# Side-chain changes in a minibinder against RsbRD

The starting design was a 68-residue minibinder with two helices resting against a mostly helical patch of a bacterial RsbT co-antagonist protein RsbRD N-terminal domain-containing protein.

Starting design: NKELELAKKAFKKLKKKTEQAPSKDDKFLYIMLMGKVAKNYKKMAGESKVYKKMKKTLKELRKKYLGN

Target: MLPSLKLLDLMANNADTIARQWVKDVARNPKTPYYHNLNEDKIIPQAVEFYKQLSRVYTDKDPFTSIQKFMGKFAEALFNDGIPLHEALYAIVLMRRHIWLYAEFQAIFVTVVEQLQAMDALTRTILMFDYISYSLTEKYVMLMSSGTKKK

Structure prediction before any mutation:
Amino acid sequence: MLPSLKLLDLMANNADTIARQWVKDVARNPKTPYYHNLNEDKIIPQAVEFYKQLSRVYTDKDPFTSIQKFMGKFAEALFNDGIPLHEALYAIVLMRRHIWLYAEFQAIFVTVVEQLQAMDALTRTILMFDYISYSLTEKYVMLMSSGTKKK
Amino acid sequence: NKELELAKKAFKKLKKKTEQAPSKDDKFLYIMLMGKVAKNYKKMAGESKVYKKMKKTLKELRKKYLGN
Repeated sequence: MLPSLKLLDLMANNADTIARQWVKDVARNPKTPYYHNLNEDKIIPQAVEFYKQLSRVYTDKDPFTSIQKFMGKFAEALFNDGIPLHEALYAIVLMRRHIWLYAEFQAIFVTVVEQLQAMDALTRTILMFDYISYSLTEKYVMLMSSGTKKK
Repeated sequence: NKELELAKKAFKKLKKKTEQAPSKDDKFLYIMLMGKVAKNYKKMAGESKVYKKMKKTLKELRKKYLGN
């Protein structure tokens, strides 16, 4: 099943805008206090890359391996920035939310047919974000174990 | 008409997705889409009996799952 390309195009063409809105959210969100002291100029490019990579793999038949690969880099950057796992997971929730907030703002799903396409796209993104959360957690566990074993 | 029937079907499908979704955040997103479908229904058919039921359903789902 091929999900609607409207969401893919939204992410690919607006990654910077969506990322900046997400950065403003985590910078003051009460559930992400460790983000409040991070340099926004440092984390904006990481978020832009996240949305671009997500758009690139959006139509993959089996996206898990591709997600695992790009999440390795993303998770390592967050870990090195001192973000605890539960905040990193909540930040991922917010990354999905900001896609859909921006899709609403841009009114890309207006007609009933388009809203059915949005339903399929939402179901797809829920699955992909389950893989993202798994990959984030897997990488964090590996990084915490390596740090403990080494020192 | 045909588009009104599609909107009714879309609303029912989204309600089922909302009920099956495992997390509050997932349910929120499906409920947001349900609101959009209901708005389209109102635009086409006004404050009809069906639209009033959609409004009631949305109110109940928001209270039950989102705490509104």

Binder helix 1 lay along the target's V112, L116 and M119. Helix 2 covered the target's W100, A118, L122 and I126 and formed salt bridges with R96, R97 and E104. Throughout, residues numbered above 68 are the target's, and the rest are the binder's. All structures and effects of changes were predicted by computer, not measured.

## A7→S, D25→N and L33→G

A7 had touched V112, D25 had met V93 and paired with R96 and R97, and L33 had rested on A118 and M119. Predicted binding was far weaker, with no reliable placement. Lost charge pairing and lost hydrophobic bulk were both plausible causes.

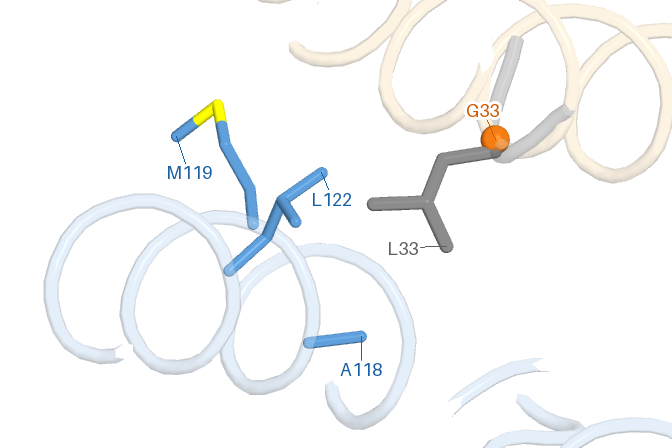
L33→G overlaid on the earlier pose, with the old side chain gray, the new orange, and target A118, M119 and L122 blue. These views use one predicted model apiece and draw its polar contacts as dashes; a bond that most other predictions lack is treated as absent in the text.

## Y30→I

Y30 had lain against L122 and I126 and hydrogen-bonded to T123. Isoleucine made a much poorer predicted binder whose position was uncertain. The shorter, branched side chain probably lacked the ring's reach, and it offered no hydroxyl.

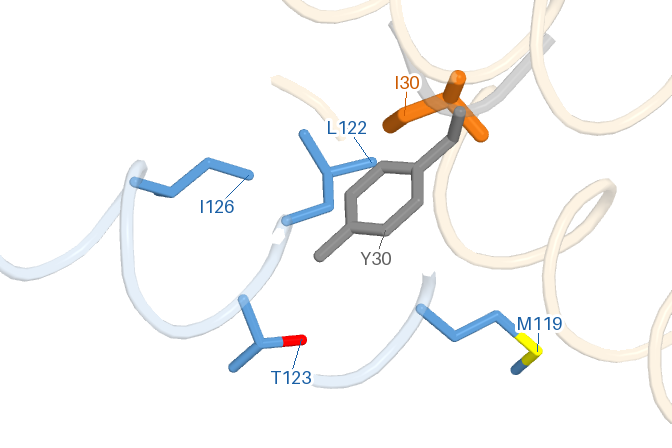
Y30→I with target M119, L122, T123 and I126.

## A10→L, K17→H and M32→R

A10 had touched L116, K17 had touched M119, and M32 had only grazed W100. Predicted binding was stronger, and this variant became the parent sequence, the base for further changes.

L10 spanned Q115, L116 and M119, H17 kept the M119 contact, and R32 formed a salt bridge with E104. Elsewhere, E3 reached V112 and both L33 and K36 reached Q115, while L6 left L116 and N40 left V112 and Q115. Fuller packing and the new charge pair may both have helped.

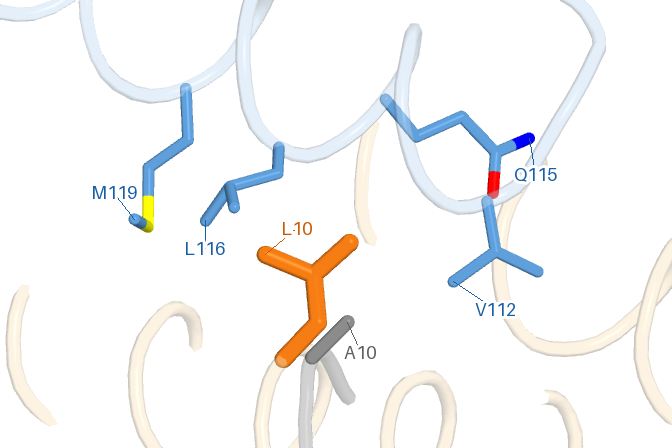
A10→L with target V112, Q115, L116 and M119.

## L33→F

L33 had sat against Q115, A118 and M119. With phenylalanine, predicted binding was far weaker and no dependable arrangement emerged. The ring was probably too bulky this close to the target helix.

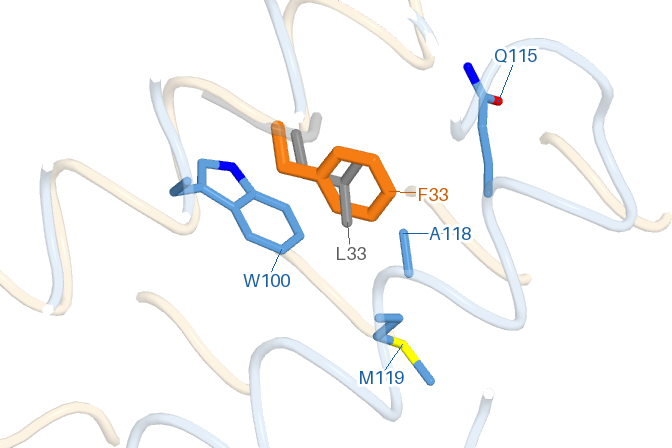
L33→F with target W100, Q115, A118 and M119.

## L10→N and N40→F

L10 had covered Q115, L116 and M119, and N40 had hydrogen-bonded to the V110 backbone. The variant was a far poorer predicted binder and could not be placed reliably. A polar amide may have suited the greasy patch badly, and phenylalanine could not supply the hydrogen bond.

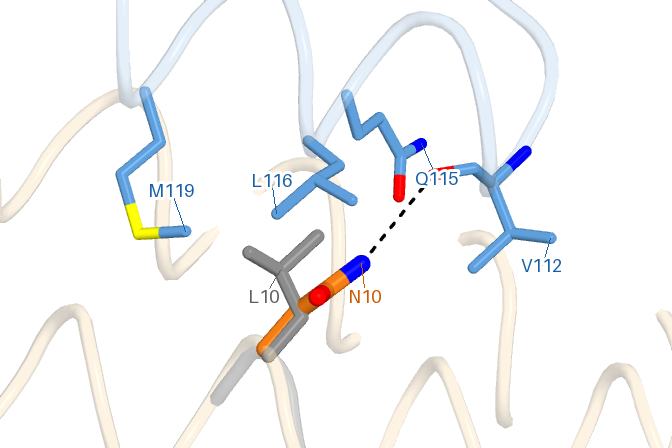
L10→N with target V112, Q115, L116 and M119.

## A7→I and L10→F

This step enlarged A7, beside V112, and L10, beside Q115, L116 and M119. Predicted binding weakened sharply, leaving the contacts uncertain. Two larger residues a helical turn apart may have crowded the interface.

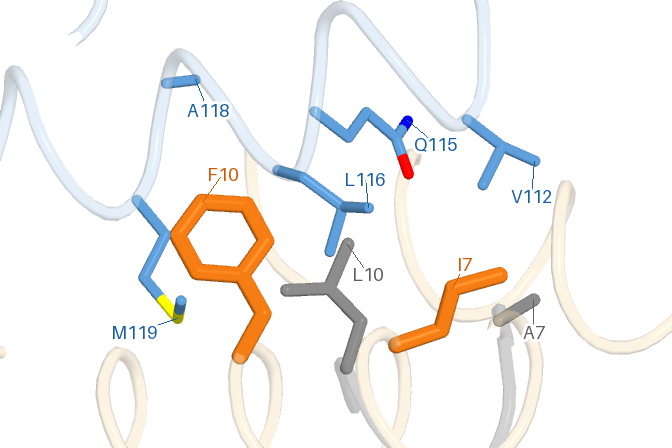
L10→F and A7→I with target V112, Q115, L116, A118 and M119.

## E3→V

E3, near the start of helix 1, had leaned on V112. Valine gave much weaker predicted binding. V3 only brushed V113 and L116, and L33 lost Q115, but these small shifts did not explain so large a drop.

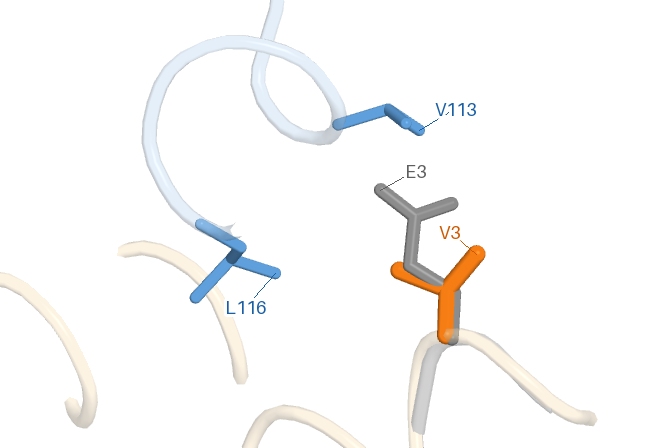
E3→V with target V113 and L116, the old binder overlaid on the new pose.

## D26→S

D26 had paired with R96 and touched I126, with the target's D130 nearby. Serine made a better predicted binder and entered the parent sequence. S26 kept I126 without the salt bridge, and L33 lost Q115. Removing repulsion from the like-charged D130 probably outweighed the lost pairing.

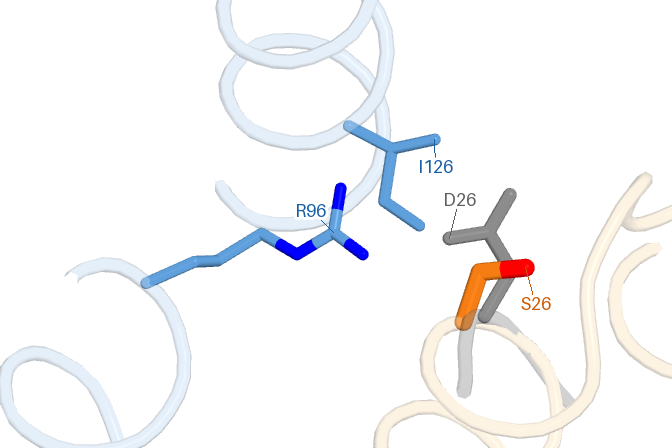
D26→S with target R96 and I126.

## Y30→S, R32→W and L33→R

Y30 had engaged L122, T123 and I126, R32 had paired with E104, and L33 had covered A118 and M119. Predicted binding was far weaker, with no trustworthy placement. The missing ring, the missing salt bridge or a charge on nonpolar surface could each have contributed.

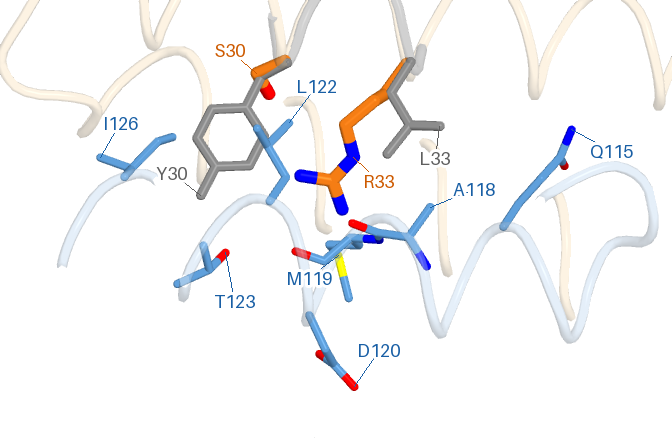
L33→R and Y30→S overlaid on the earlier pose, with target Q115, A118, M119, D120, L122, T123 and I126.

## K13→G and Y30→F

K13 had lain along M119, while Y30 had touched L122 and I126 and bonded to T123. The result was a poorer predicted binder. F30 kept the ring contacts without the hydrogen bond, G13 hardly reached M119, and N40 lost its bond to V110. The hydroxyl may have mattered, though glycine could also have loosened helix 1.

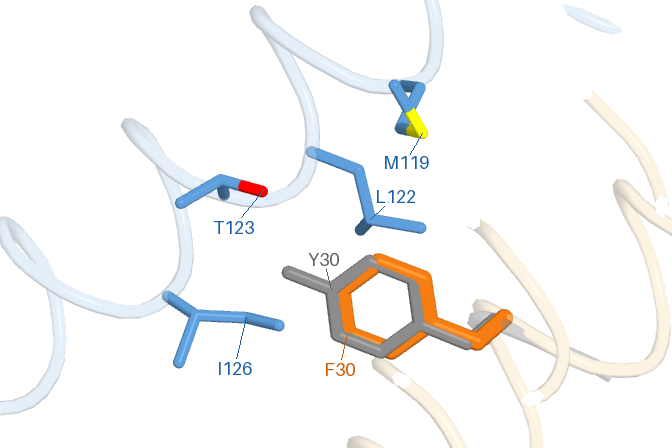
Y30→F with target M119, L122, T123 and I126.

## Q20→E and F28→W

Q20 on helix 1 had made no lasting target contact, and F28 on helix 2 had rested against R97. Predicted binding strengthened, and both changes joined the parent sequence. W28 reached L101 as well as R97, E20 stayed unengaged, and N40 lost its bond to V110. The broader ring was the likelier cause, although E20 was never tested separately.

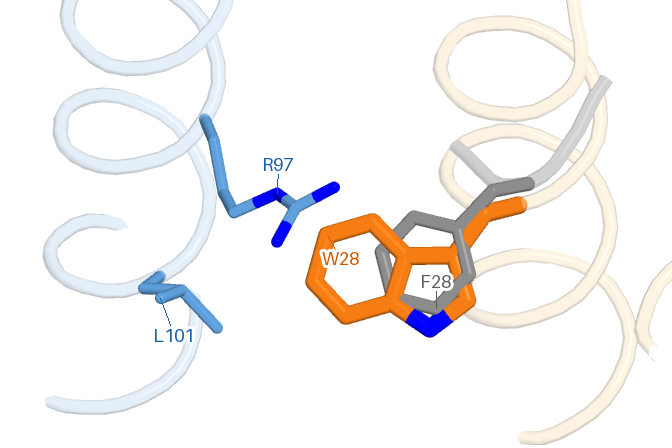
F28→W with target R97 and L101.

## L10→Y, D25→G and L33→G

L10 had contacted Q115, L116 and M119; D25 had met V93, R96 and R97; and L33 had covered A118 and M119. This combination was a much poorer predicted binder with no settled position. Tyrosine may have been oversized, while the glycines removed contacting side chains and probably destabilized helix 2.

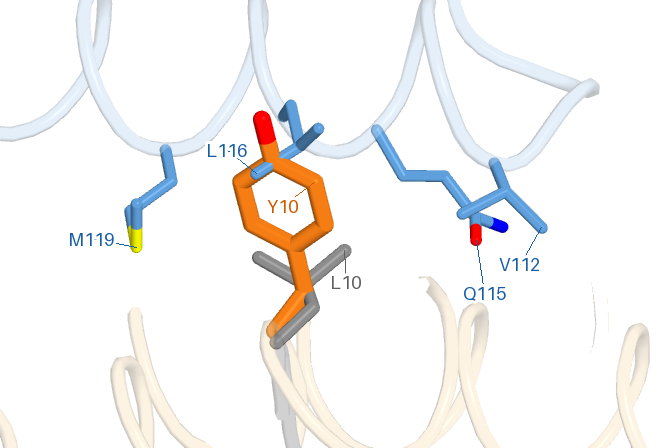
L10→Y overlaid on the earlier pose, with target V112, Q115, L116 and M119.

## L29→F

L29 had nestled among R96, W100 and L122. Predicted binding was weaker with phenylalanine. F29 added R97 and I126, and W28, R32 and L33 all gained W100, but Y30 lost L122. The ring may have shifted the helix out of a better fit despite touching more of the target.

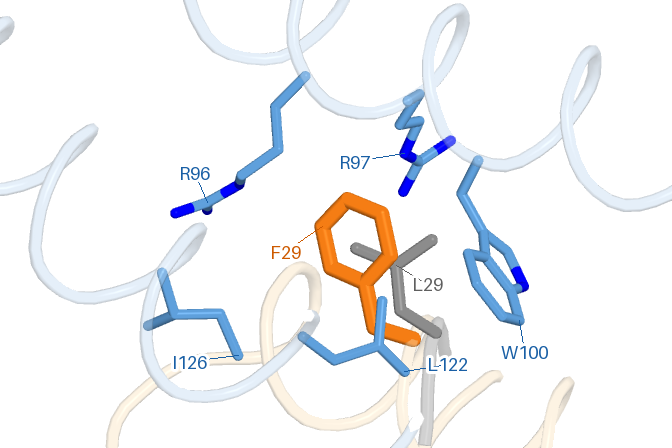
L29→F with target R96, R97, W100, L122 and I126.

## L10→T, H17→S and K36→N

L10 had spanned Q115, L116 and M119, and H17 had touched M119. K36 had met E104 and shared a backbone hydrogen bond with Q115. Together the changes weakened predicted binding.

T10 only skimmed its patch, S17 disengaged, and N36 kept just the backbone bond. E3 also left V112. Shorter side chains probably cost more than was recovered by L6 reaching V113 and N40 bonding to V110 and Q115.

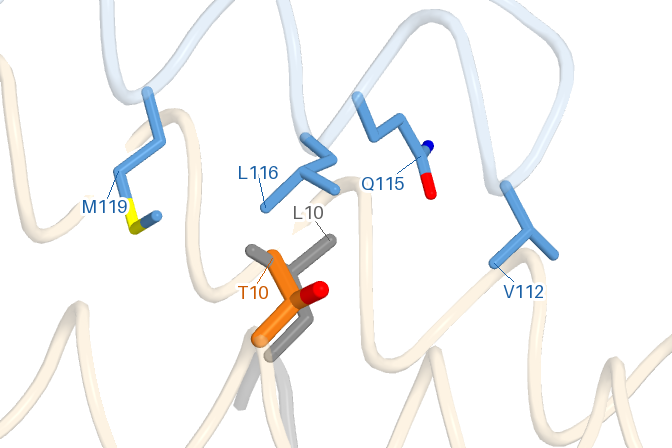
L10→T with target V112, Q115, L116 and M119.

## R32→M

This step returned R32, the partner of E104, to its starting identity. The variant was a poorer predicted binder. M32 settled on W100, which apparently could not make up for the salt bridge. This isolated change suggested that arginine had contributed to the earlier gain.

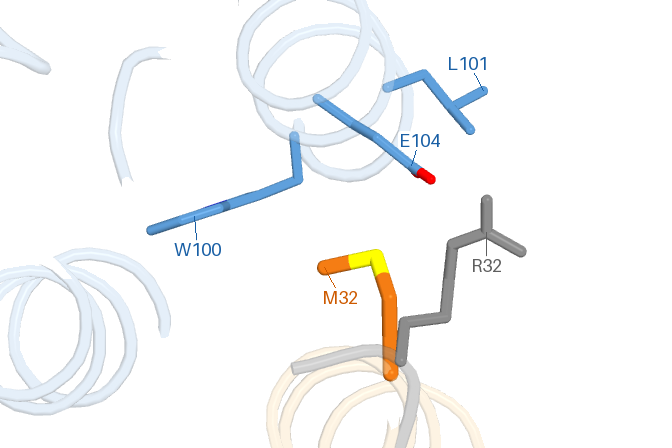
R32→M with target W100, L101 and E104.

## H17→F, S26→D and R32→M

H17 had touched M119, S26 had touched I126, and R32 had paired with E104. Predicted binding became far weaker.

F17 kept M119, and M32 moved to W100. D26 kept I126 and paired with R96, while D25 traded its own R96 salt bridge for a backbone hydrogen bond. A7 lost V112, L29 gained I126, and K36 bonded to the I108 backbone. The drop exceeded that of R32→M alone, perhaps because the aspartates competed for R96, though F17 could also have contributed.

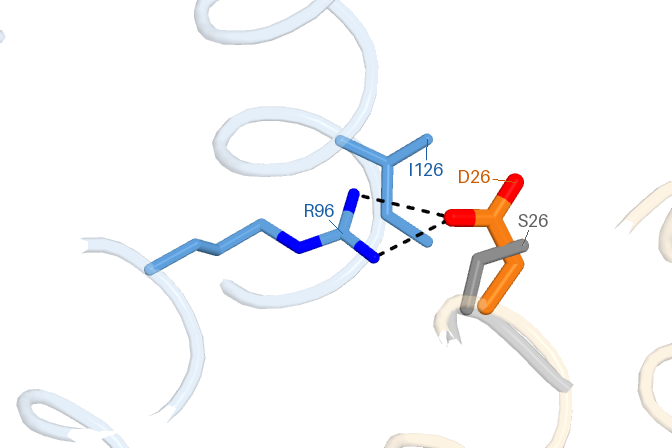
S26→D with target R96 and I126.

## A10→L, K17→H, Q20→E, D26→S, F28→W and M32→R together

The best design carried these six changes. It was a far better predicted binder than the start, with a confidently modelled interface.

Final design: NKELELAKKLFKKLKKHTEEAPSKDSKWLYIRLMGKVAKNYKKMAGESKVYKKMKKTLKELRKKYLGN

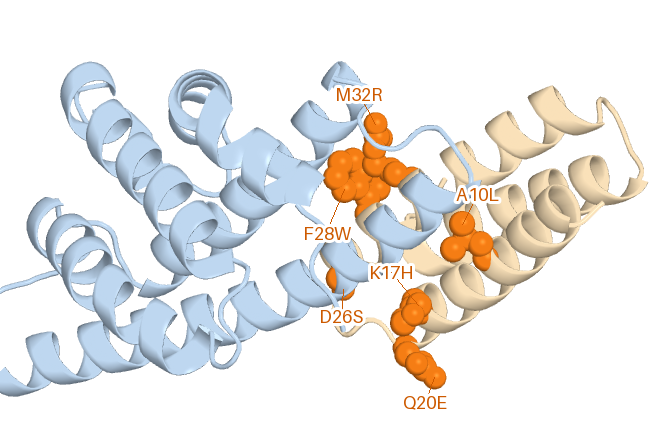
The final complex, with the target pale blue, the binder pale orange and side chains that differ from the start as orange spheres.

The predictions favored closely sized hydrophobic side chains along the target helix from V112 to I126. Single changes supported leucine at binder positions 29 and 33, and tyrosine at 30, within reach of T123. Leucine also appeared best at 10, although that position never changed alone. Around this core, they favored arginine at 32 opposite E104, a small neutral serine at 26 near D130, and probably tryptophan at 28 over R97 and L101. D25 seemed worth keeping beside R96 and R97, and E3 was preferred to valine for unclear reasons.

The predictions argued against phenylalanine at 29 or 33 and aspartate at 26. On the weaker evidence of combined changes, they also disfavored aromatic or polar residues at 10, arginine at 33, and glycine in the contacting helices.